Researcher: A methionine sits on a helix in the site of our target, a DUF1845 domain-containing protein, with hydrophobic neighbours, charged residues and loops nearby.

The target sequence is: MSGFETEKPEAADPERLIAPSPAAQTGAGGLRPIKRLTSDDRLARIHPETLAKTELLYYSDFARTFVRSDYNFCAAKMTVARGGKLLALEAEFHTAETFFRKALVWANKLHGRSTGLEPERVTLEIKHPMSGRLVRLLTIYDQLFRKTMEALVGRSVMAHDRKSALDAAAARIKQIPILCMPDNDRYTPEGVLLPDHDDTH

The starting minibinder is: SEEEEADKEVAKILKSGKKLSLDEFKDLAMKGFSSSIMAEILAEGARQLSEDDFKKLTQFVQKFMFSSSKKERKLLRR

Structure prediction before any mutation:
């Protein structure tokens, strides 16, 4: 396994790592990308500059999958979002940040036992201030994952309560790529997403 | 999916409360897929195992925490 993954072949390779498009293929943090259910060729046309780099430490497969499938998509779409779409994204970030603040208060009251597990580390590129906020949401999700795991090990939280909290937290973050997908003109100036085609009549 | 069914099977064994050896906990870690089921394996291992064996289980689970394919899991076994 080790030798095949360390080289960037110039020539054709049967298991080649040649990306179909650089933006769509490059996994965030160097992780192998997971293709999105809905491909978006327009990502190849978005050439965002990196404003900063930051590290994400994570324990969860949710965060890992999000990095592999959604982070670069969101970061690119945010750089071209404007008008009502930015307002919609801001409202969702506010909702998510409020949820996570409350979730951490709840989690911080739990009595946990350290496991000695170590997180994985990835470096993420910040292409827009909202990309940085997204990295913060992922960081807080994983703090919630860790604190509730420690509480599960310390027998101070029930497994179904942990699952419920993590599912709700994941749903808040998953709303961001959903809002990134529609084009700017699908949003009113006030940030309301229009129905798909209202072409009746 | 096969992965969700494997995790459900592991969860059922953990909920049974049956006494398990370190090797049996390691077998569960190889069978499970999600980071959530790994947390449940550690929670039951912490209840049942000595501190030294729990540390060994944690080190073993570390290998599988981020594995996402059957091929990767086979390589981690040997």
């Amino acid at each position: 396994m080790s030798g095949f993954e360390t080289e960037k072949p110039e020539a054709a390779d049967p298991e080649r790592l040649i990306a179909p498009s650089p933006a769509a293929q490059t996994g965030a943090g160097g992780l192998r990308p997971i293709k999105r259910l809905t491909s978006d060729d327009r990502l190849a046309r978005i050439h965002p500059e990196t404003l900063a780099k930051t590290e994400l430490l994570y324990y969860s497969d949710f965060a890992r999958t999000f990095v592999r499938s959604d982070y670069n998509f969101c970061a690119a779409k945010m750089t071209v979002a404007r008008g009502g779409k930015l307002l919609a994204l801001e409202a969702e970030f506010h909702t998510a940040e409020t949820f996570f603040r409350k979730a951490l208060v709840w989690a911080n009251k739990l009595h946990g036992r350290s496991t000695g597990l170590e997180p994985e580390r990835v470096t993420l590129e910040i292409k827009h201030p909202m990309s940085g906020r997204l990295v913060r949401l992922l960081t807080i999700y994983d703090q919630l994952f860790r604190k509730t795991m420690e509480a599960l090990v310390g027998r101070s939280v029930m497994a179904h309560d942990r699952k419920s909290a993590l599912d709700a937290a994941a749903a808040r973050i998953k709303q961001i790529p959903i809002l990134c997908m529609p084009d700017n003109d699908r949003y009113t100036p006030e940030g309301v997403l229009l129905p798909d085609h209202d072409d009746t009549h | 999916s096969e992965e969700e069914e494997a995790d459900k099977e592991v969860a059922k064994i953990l909920k049974s409360g049956k006494k398990l050896s370190l090797d049996e906990f390691k077998d569960l870690a190889m069978k499970g897929f999600s980071s959530s089921i790994m947390a449940e394996i550690l929670a039951e291992g912490a209840r049942q195992l000595s501190e030294d064996d729990f540390k060994k289980l944690t080190q073993f689970v570390q290998k599988f925490m981020f594995s996402s394919s059957k091929k990767e899991r086979k390589l981690l076994r040997r």

How do they meet?

Modeller: Every structure and binding effect here is a computed prediction, with no experimental measurement behind it. On binder helix 3, A39 rests against that methionine, target M149, and A43 against target L152 and V153. Binder helix 4 lies along the target loop around L117 and reaches Y58, Y59 and R64. Each round is compared with the best design so far, the reference.

Researcher: What does L42→A, in helix 3, do?

Modeller: It scores above the start and becomes the reference. Leucine lay against target L117, while alanine only grazes M149. The pose shifts: binder S36 meets target K163, binder E40 meets A159, and the backbone of binder A46 hydrogen-bonds to R113. Binder S35 loses some contacts with target S60 and D61. The smaller side chain may let the helix settle differently.

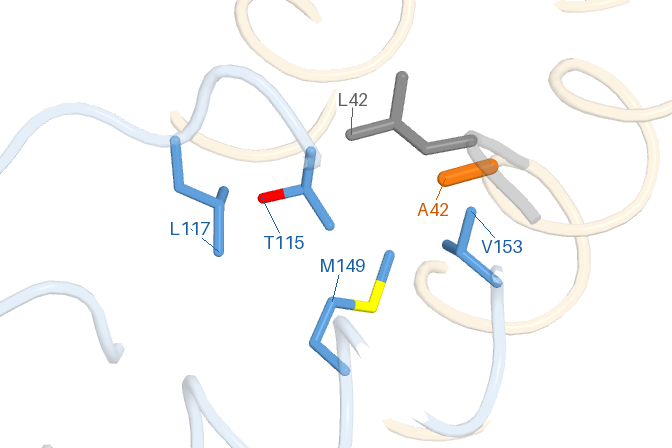
L42→A, with the old side chain gray, the new one orange, and target T115, L117, M149 and V153 blue. Here and below, any dashes link polar atoms that lie close in one sampled model; the text follows the consensus of the predictions, so the two can differ.

Researcher: And F54→W/Q62→S/S68→E, in helix 4 and a loop?

Modeller: Computed binding goes down sharply. The pose shifts, tryptophan lies along target R113 to T115, and binder E68 forms a salt bridge with target R68. Serine loses the glutamine's hydrogen bonds to the target backbone at Y59 and E118. That is a plausible cost, but no mutation is isolated.

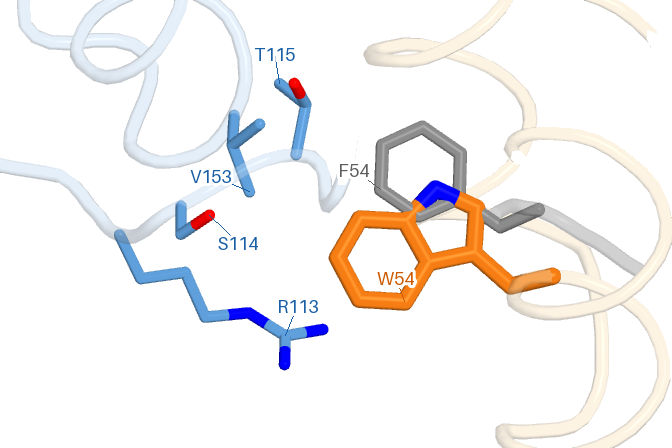
F54→W beside target R113, S114, T115 and V153.

Researcher: What about F54→Y/Q62→Y/M65→F, all in helix 4?

Modeller: It scores far below the reference. The original residues touched target T115, V153, L117 and D61, among others. The variant cannot be placed reliably, so there are no new contacts to explain the result.

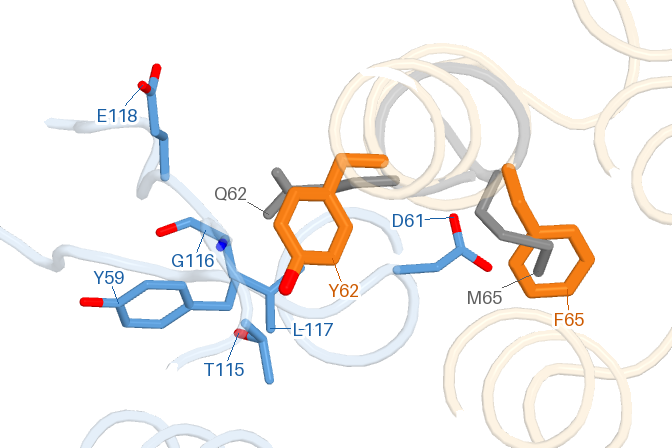
Q62→Y/M65→F laid onto the earlier pose, near target Y59, D61, L117 and E118.

Researcher: How does S36→H, in helix 3, fare?

Modeller: It is predicted to improve binding and is carried forward. Serine touched target K163. Histidine keeps that contact, reaches L166 and hydrogen-bonds to D167. Its ring offers both a packing surface and a hydrogen-bond donor, which apparently outweighs a lost bond between binder Q59 and target E118.

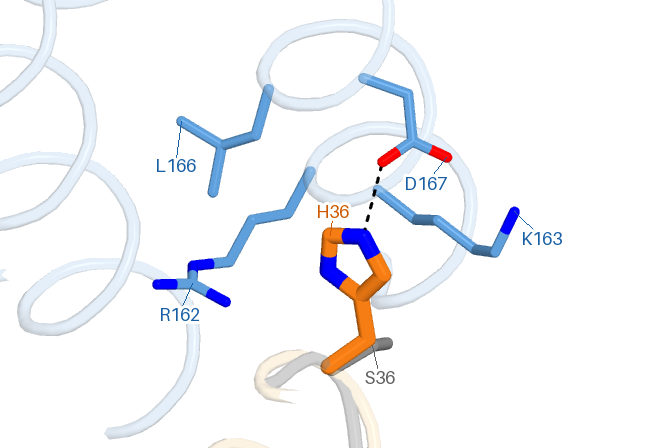
S36→H beside target R162, K163, L166 and D167.

Researcher: And Q59→K, in helix 4?

Modeller: Computed binding is about unchanged, so Q59 stays. A hydrogen bond to the backbone of target G116 gives way to a salt bridge with E118, seemingly an even trade.

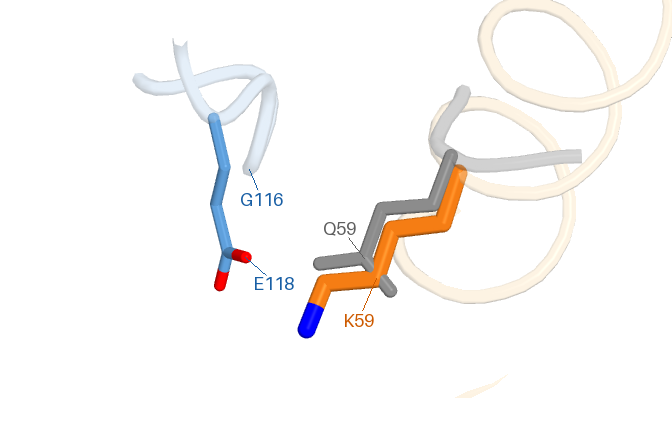
Q59→K beside target G116 and E118.

Researcher: What happens with K55→H, a turn earlier?

Modeller: It scores level with the reference and is not kept. Either side chain rests on target G116. Binder Q59 regains its hydrogen bond to target E118, without evident benefit.

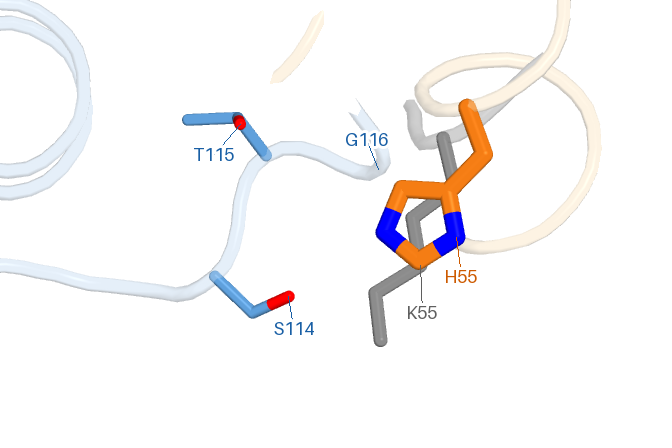
K55→H beside target S114, T115 and G116.

Researcher: What does F66→V do, further along helix 4?

Modeller: It is predicted to impair binding severely. The phenyl ring spanned target Y58, Y59, S60, D61, R64 and E120. Valine retains only the tyrosines, and the backbone hydrogen bond to R64 disappears. Other contacts rearrange, with binder F54 and T58 losing their packing against target T115. Valine is probably too short to fill this space.

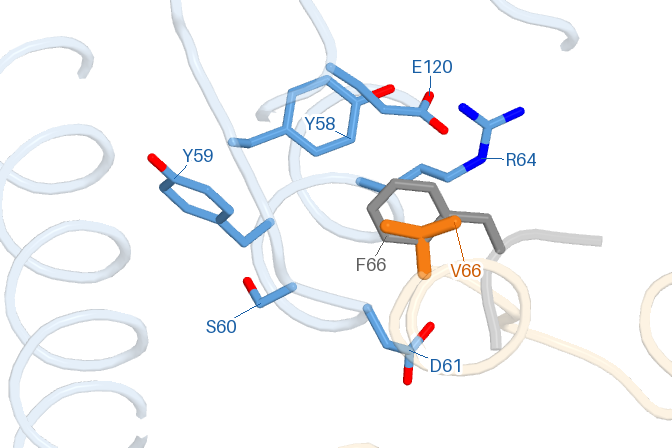
F66→V among target Y58, Y59, S60, D61, R64 and E120.

Researcher: And L20→Y/A46→G/S68→T?

Modeller: Computed binding goes up, and all three enter the reference. In helix 3, alanine only brushed target R113 and V153, whereas glycine restores the backbone hydrogen bond to R113. Neighbouring binder R47 gains bonds to the backbone of target L152 and V153, and binder Q59 bonds to E118. In the binder's loops, Y20 makes no lasting target contact and T68 just reaches R68. Removing a methyl may let helix 3 approach more closely, but the credit belongs to the set.

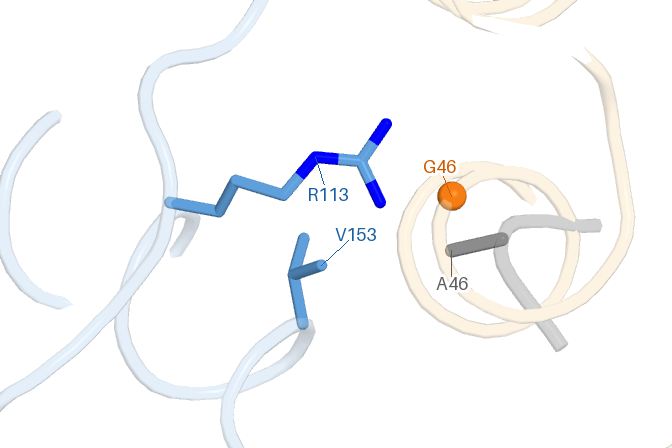
A46→G beside target R113 and V153.

Researcher: What about E51→Q, in helix 4?

Modeller: Predicted binding holds steady, and E51 stays. The salt bridge with target R113 becomes faint contact with R113 and S114, so that charge pair seems to contribute little.

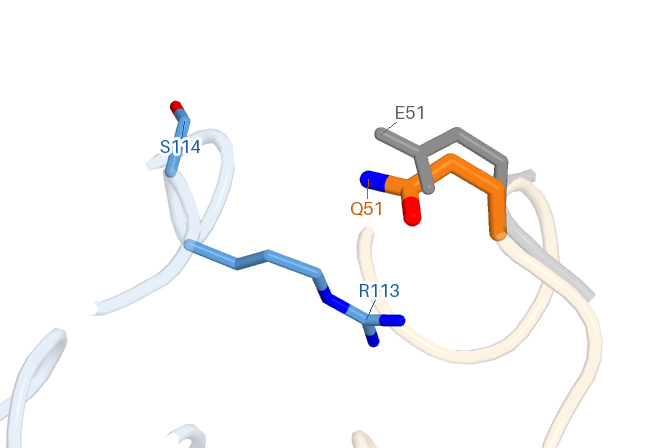
E51→Q beside target R113 and S114.

Researcher: How does F66→L compare?

Modeller: It scores about the same as the reference, which keeps F66. Leucine gives up target Y58, Y59 and S60 but holds D61, R64 and E120, with a backbone hydrogen bond to R64. Valine kept only the tyrosines, which suggests that reaching the other group matters more than having an aromatic ring.

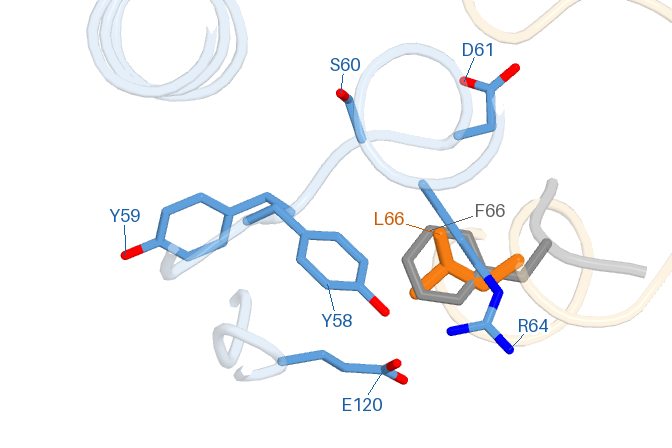
F66→L among target Y58, Y59, S60, D61, R64 and E120.

Researcher: And K55→F?

Modeller: There is no clear change in computed binding, so it is not adopted. Lysine only skims target G116 in this reference, while phenylalanine covers S114 to G116. Binder E51 loses its salt bridge to target R113. As with histidine, a ring here brings no net gain.

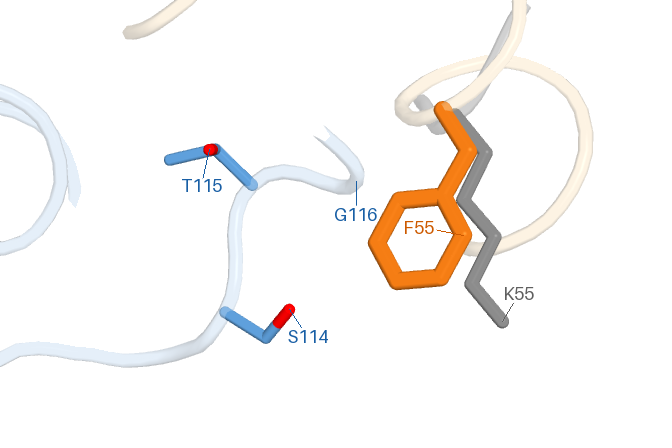
K55→F beside target S114, T115 and G116.

Researcher: What does M65→H, in helix 4, do?

Modeller: Computed binding goes down. Methionine nestled against target D61 and F145, but histidine hardly reaches D61 and leaves F145. A flexible, nonpolar chain probably fits against that phenyl ring better than a polar ring does.

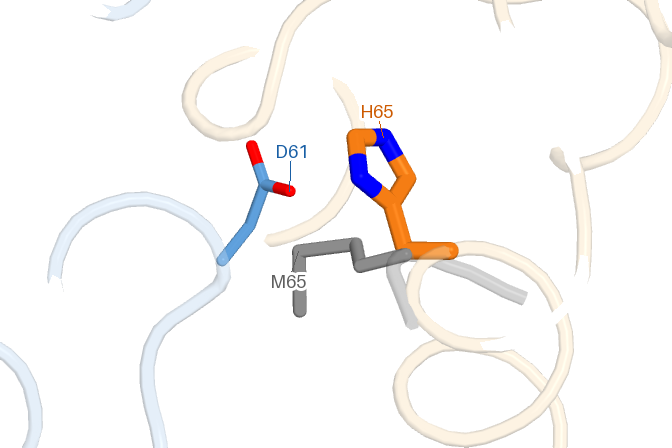
M65→H near target D61, with the old binder laid onto the new pose.

Researcher: And H36→D, back in helix 3?

Modeller: It scores below the reference. Aspartate forms a salt bridge with target K163, but loses L166 and puts a negative charge beside D167, where histidine made a hydrogen bond. Binder A39 also comes away from target M149. Repulsion and lost packing likely outweigh the new charge pair.

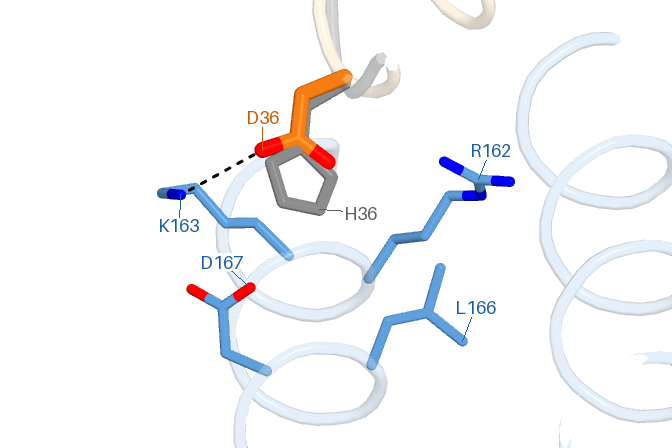
H36→D beside target R162, K163, L166 and D167.

Researcher: What about F54→Y alone?

Modeller: It ties with the reference, and F54 remains. Tyrosine keeps the contacts with target R113 and T115 and adds V153. The earlier drop with F54→Y/Q62→Y/M65→F may therefore stem from the other mutations or the combination, although the reference has since changed.

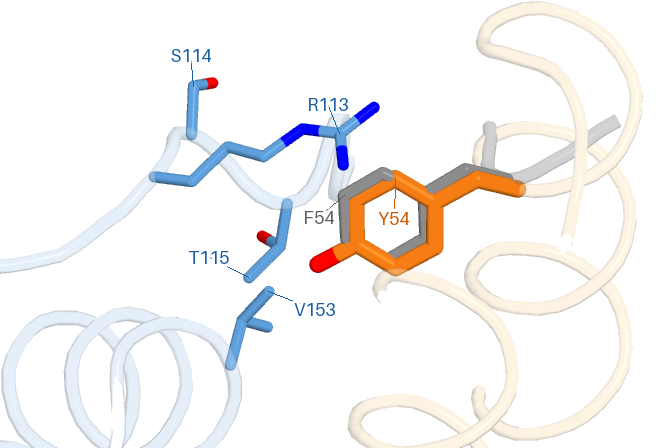
F54→Y beside target R113, S114, T115 and V153.

Researcher: How does A42→S fare?

Modeller: Computed binding stays about where it was, and alanine is retained. Both residues make only glancing contact with target M149. Given the result with leucine, small size seems to matter more here than polarity.

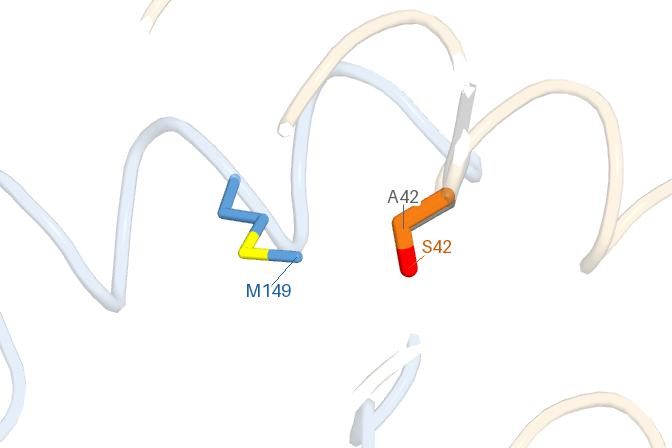
A42→S beside target M149.

Researcher: And E40→V/R47→I/T58→N, across helices 3 and 4?

Modeller: Together they are predicted to impair binding greatly. Valine loosens the contact with target A159. Isoleucine still touches R155 but loses the arginine's hydrogen bonds to the backbone of L152 and V153. Asparagine trades packing against G116 and L117 for contact with T115, including a bond to its backbone. Binder H36 also loses target L166 and D167 while gaining A159. This round cannot separate those effects.

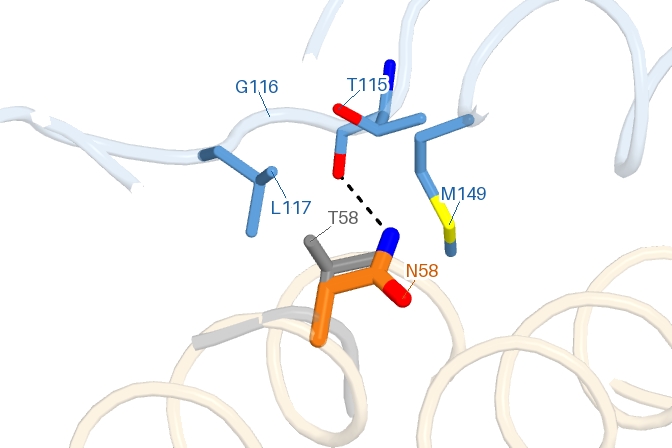
T58→N beside target T115, G116, L117 and M149.

Researcher: What happens with A39→K, in helix 3?

Modeller: It scores far below the reference. Alanine sat directly against target M149, and with lysine no dependable pose emerges. A long, charged side chain may not fit against that hydrophobic surface, though there are no new contacts to confirm it.

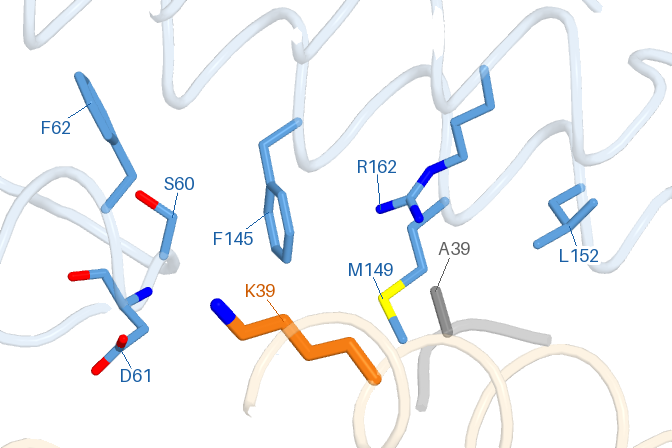
A39→K near target D61, F145, M149, L152 and R162.

Researcher: Which design is best overall?

Modeller: The one carrying L20→Y/S36→H/L42→A/A46→G/S68→T. It scores far above the start, and its interface is predicted with confidence.

Its sequence is: SEEEEADKEVAKILKSGKKYSLDEFKDLAMKGFSSHIMAEIAAEGGRQLSEDDFKKLTQFVQKFMFSTSKKERKLLRR

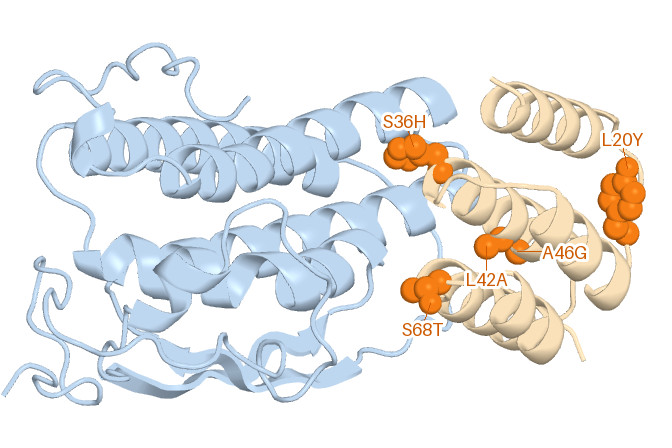
The final complex, with the target pale blue, the binder pale orange, and side chains that differ from the start as orange spheres.

Researcher: What does this target want from a binder?

Modeller: On binder helix 3, the predictions favor small residues facing the hydrophobic patch of target M149, L152 and V153: alanine at 39, and alanine or serine at 42. A43 and G46 fit that pattern, though neither is tested alone. At 36 they favor histidine, which lies against target K163 and L166 and bonds to D167.

On helix 4, they favor methionine at 65, against target F145, and a hydrophobic residue at 66 long enough to reach target D61, R64 and E120, either phenylalanine or leucine. Binder R47 and Q62 hydrogen-bond to the target backbone and look worth keeping, although that evidence comes from combined mutations. Binder positions 51, 54, 55 and 59 tolerate the single substitutions tried, without gain.

The predictions argue against lysine at 39, a return to leucine at 42, aspartate at 36, histidine at 65 and valine at 66.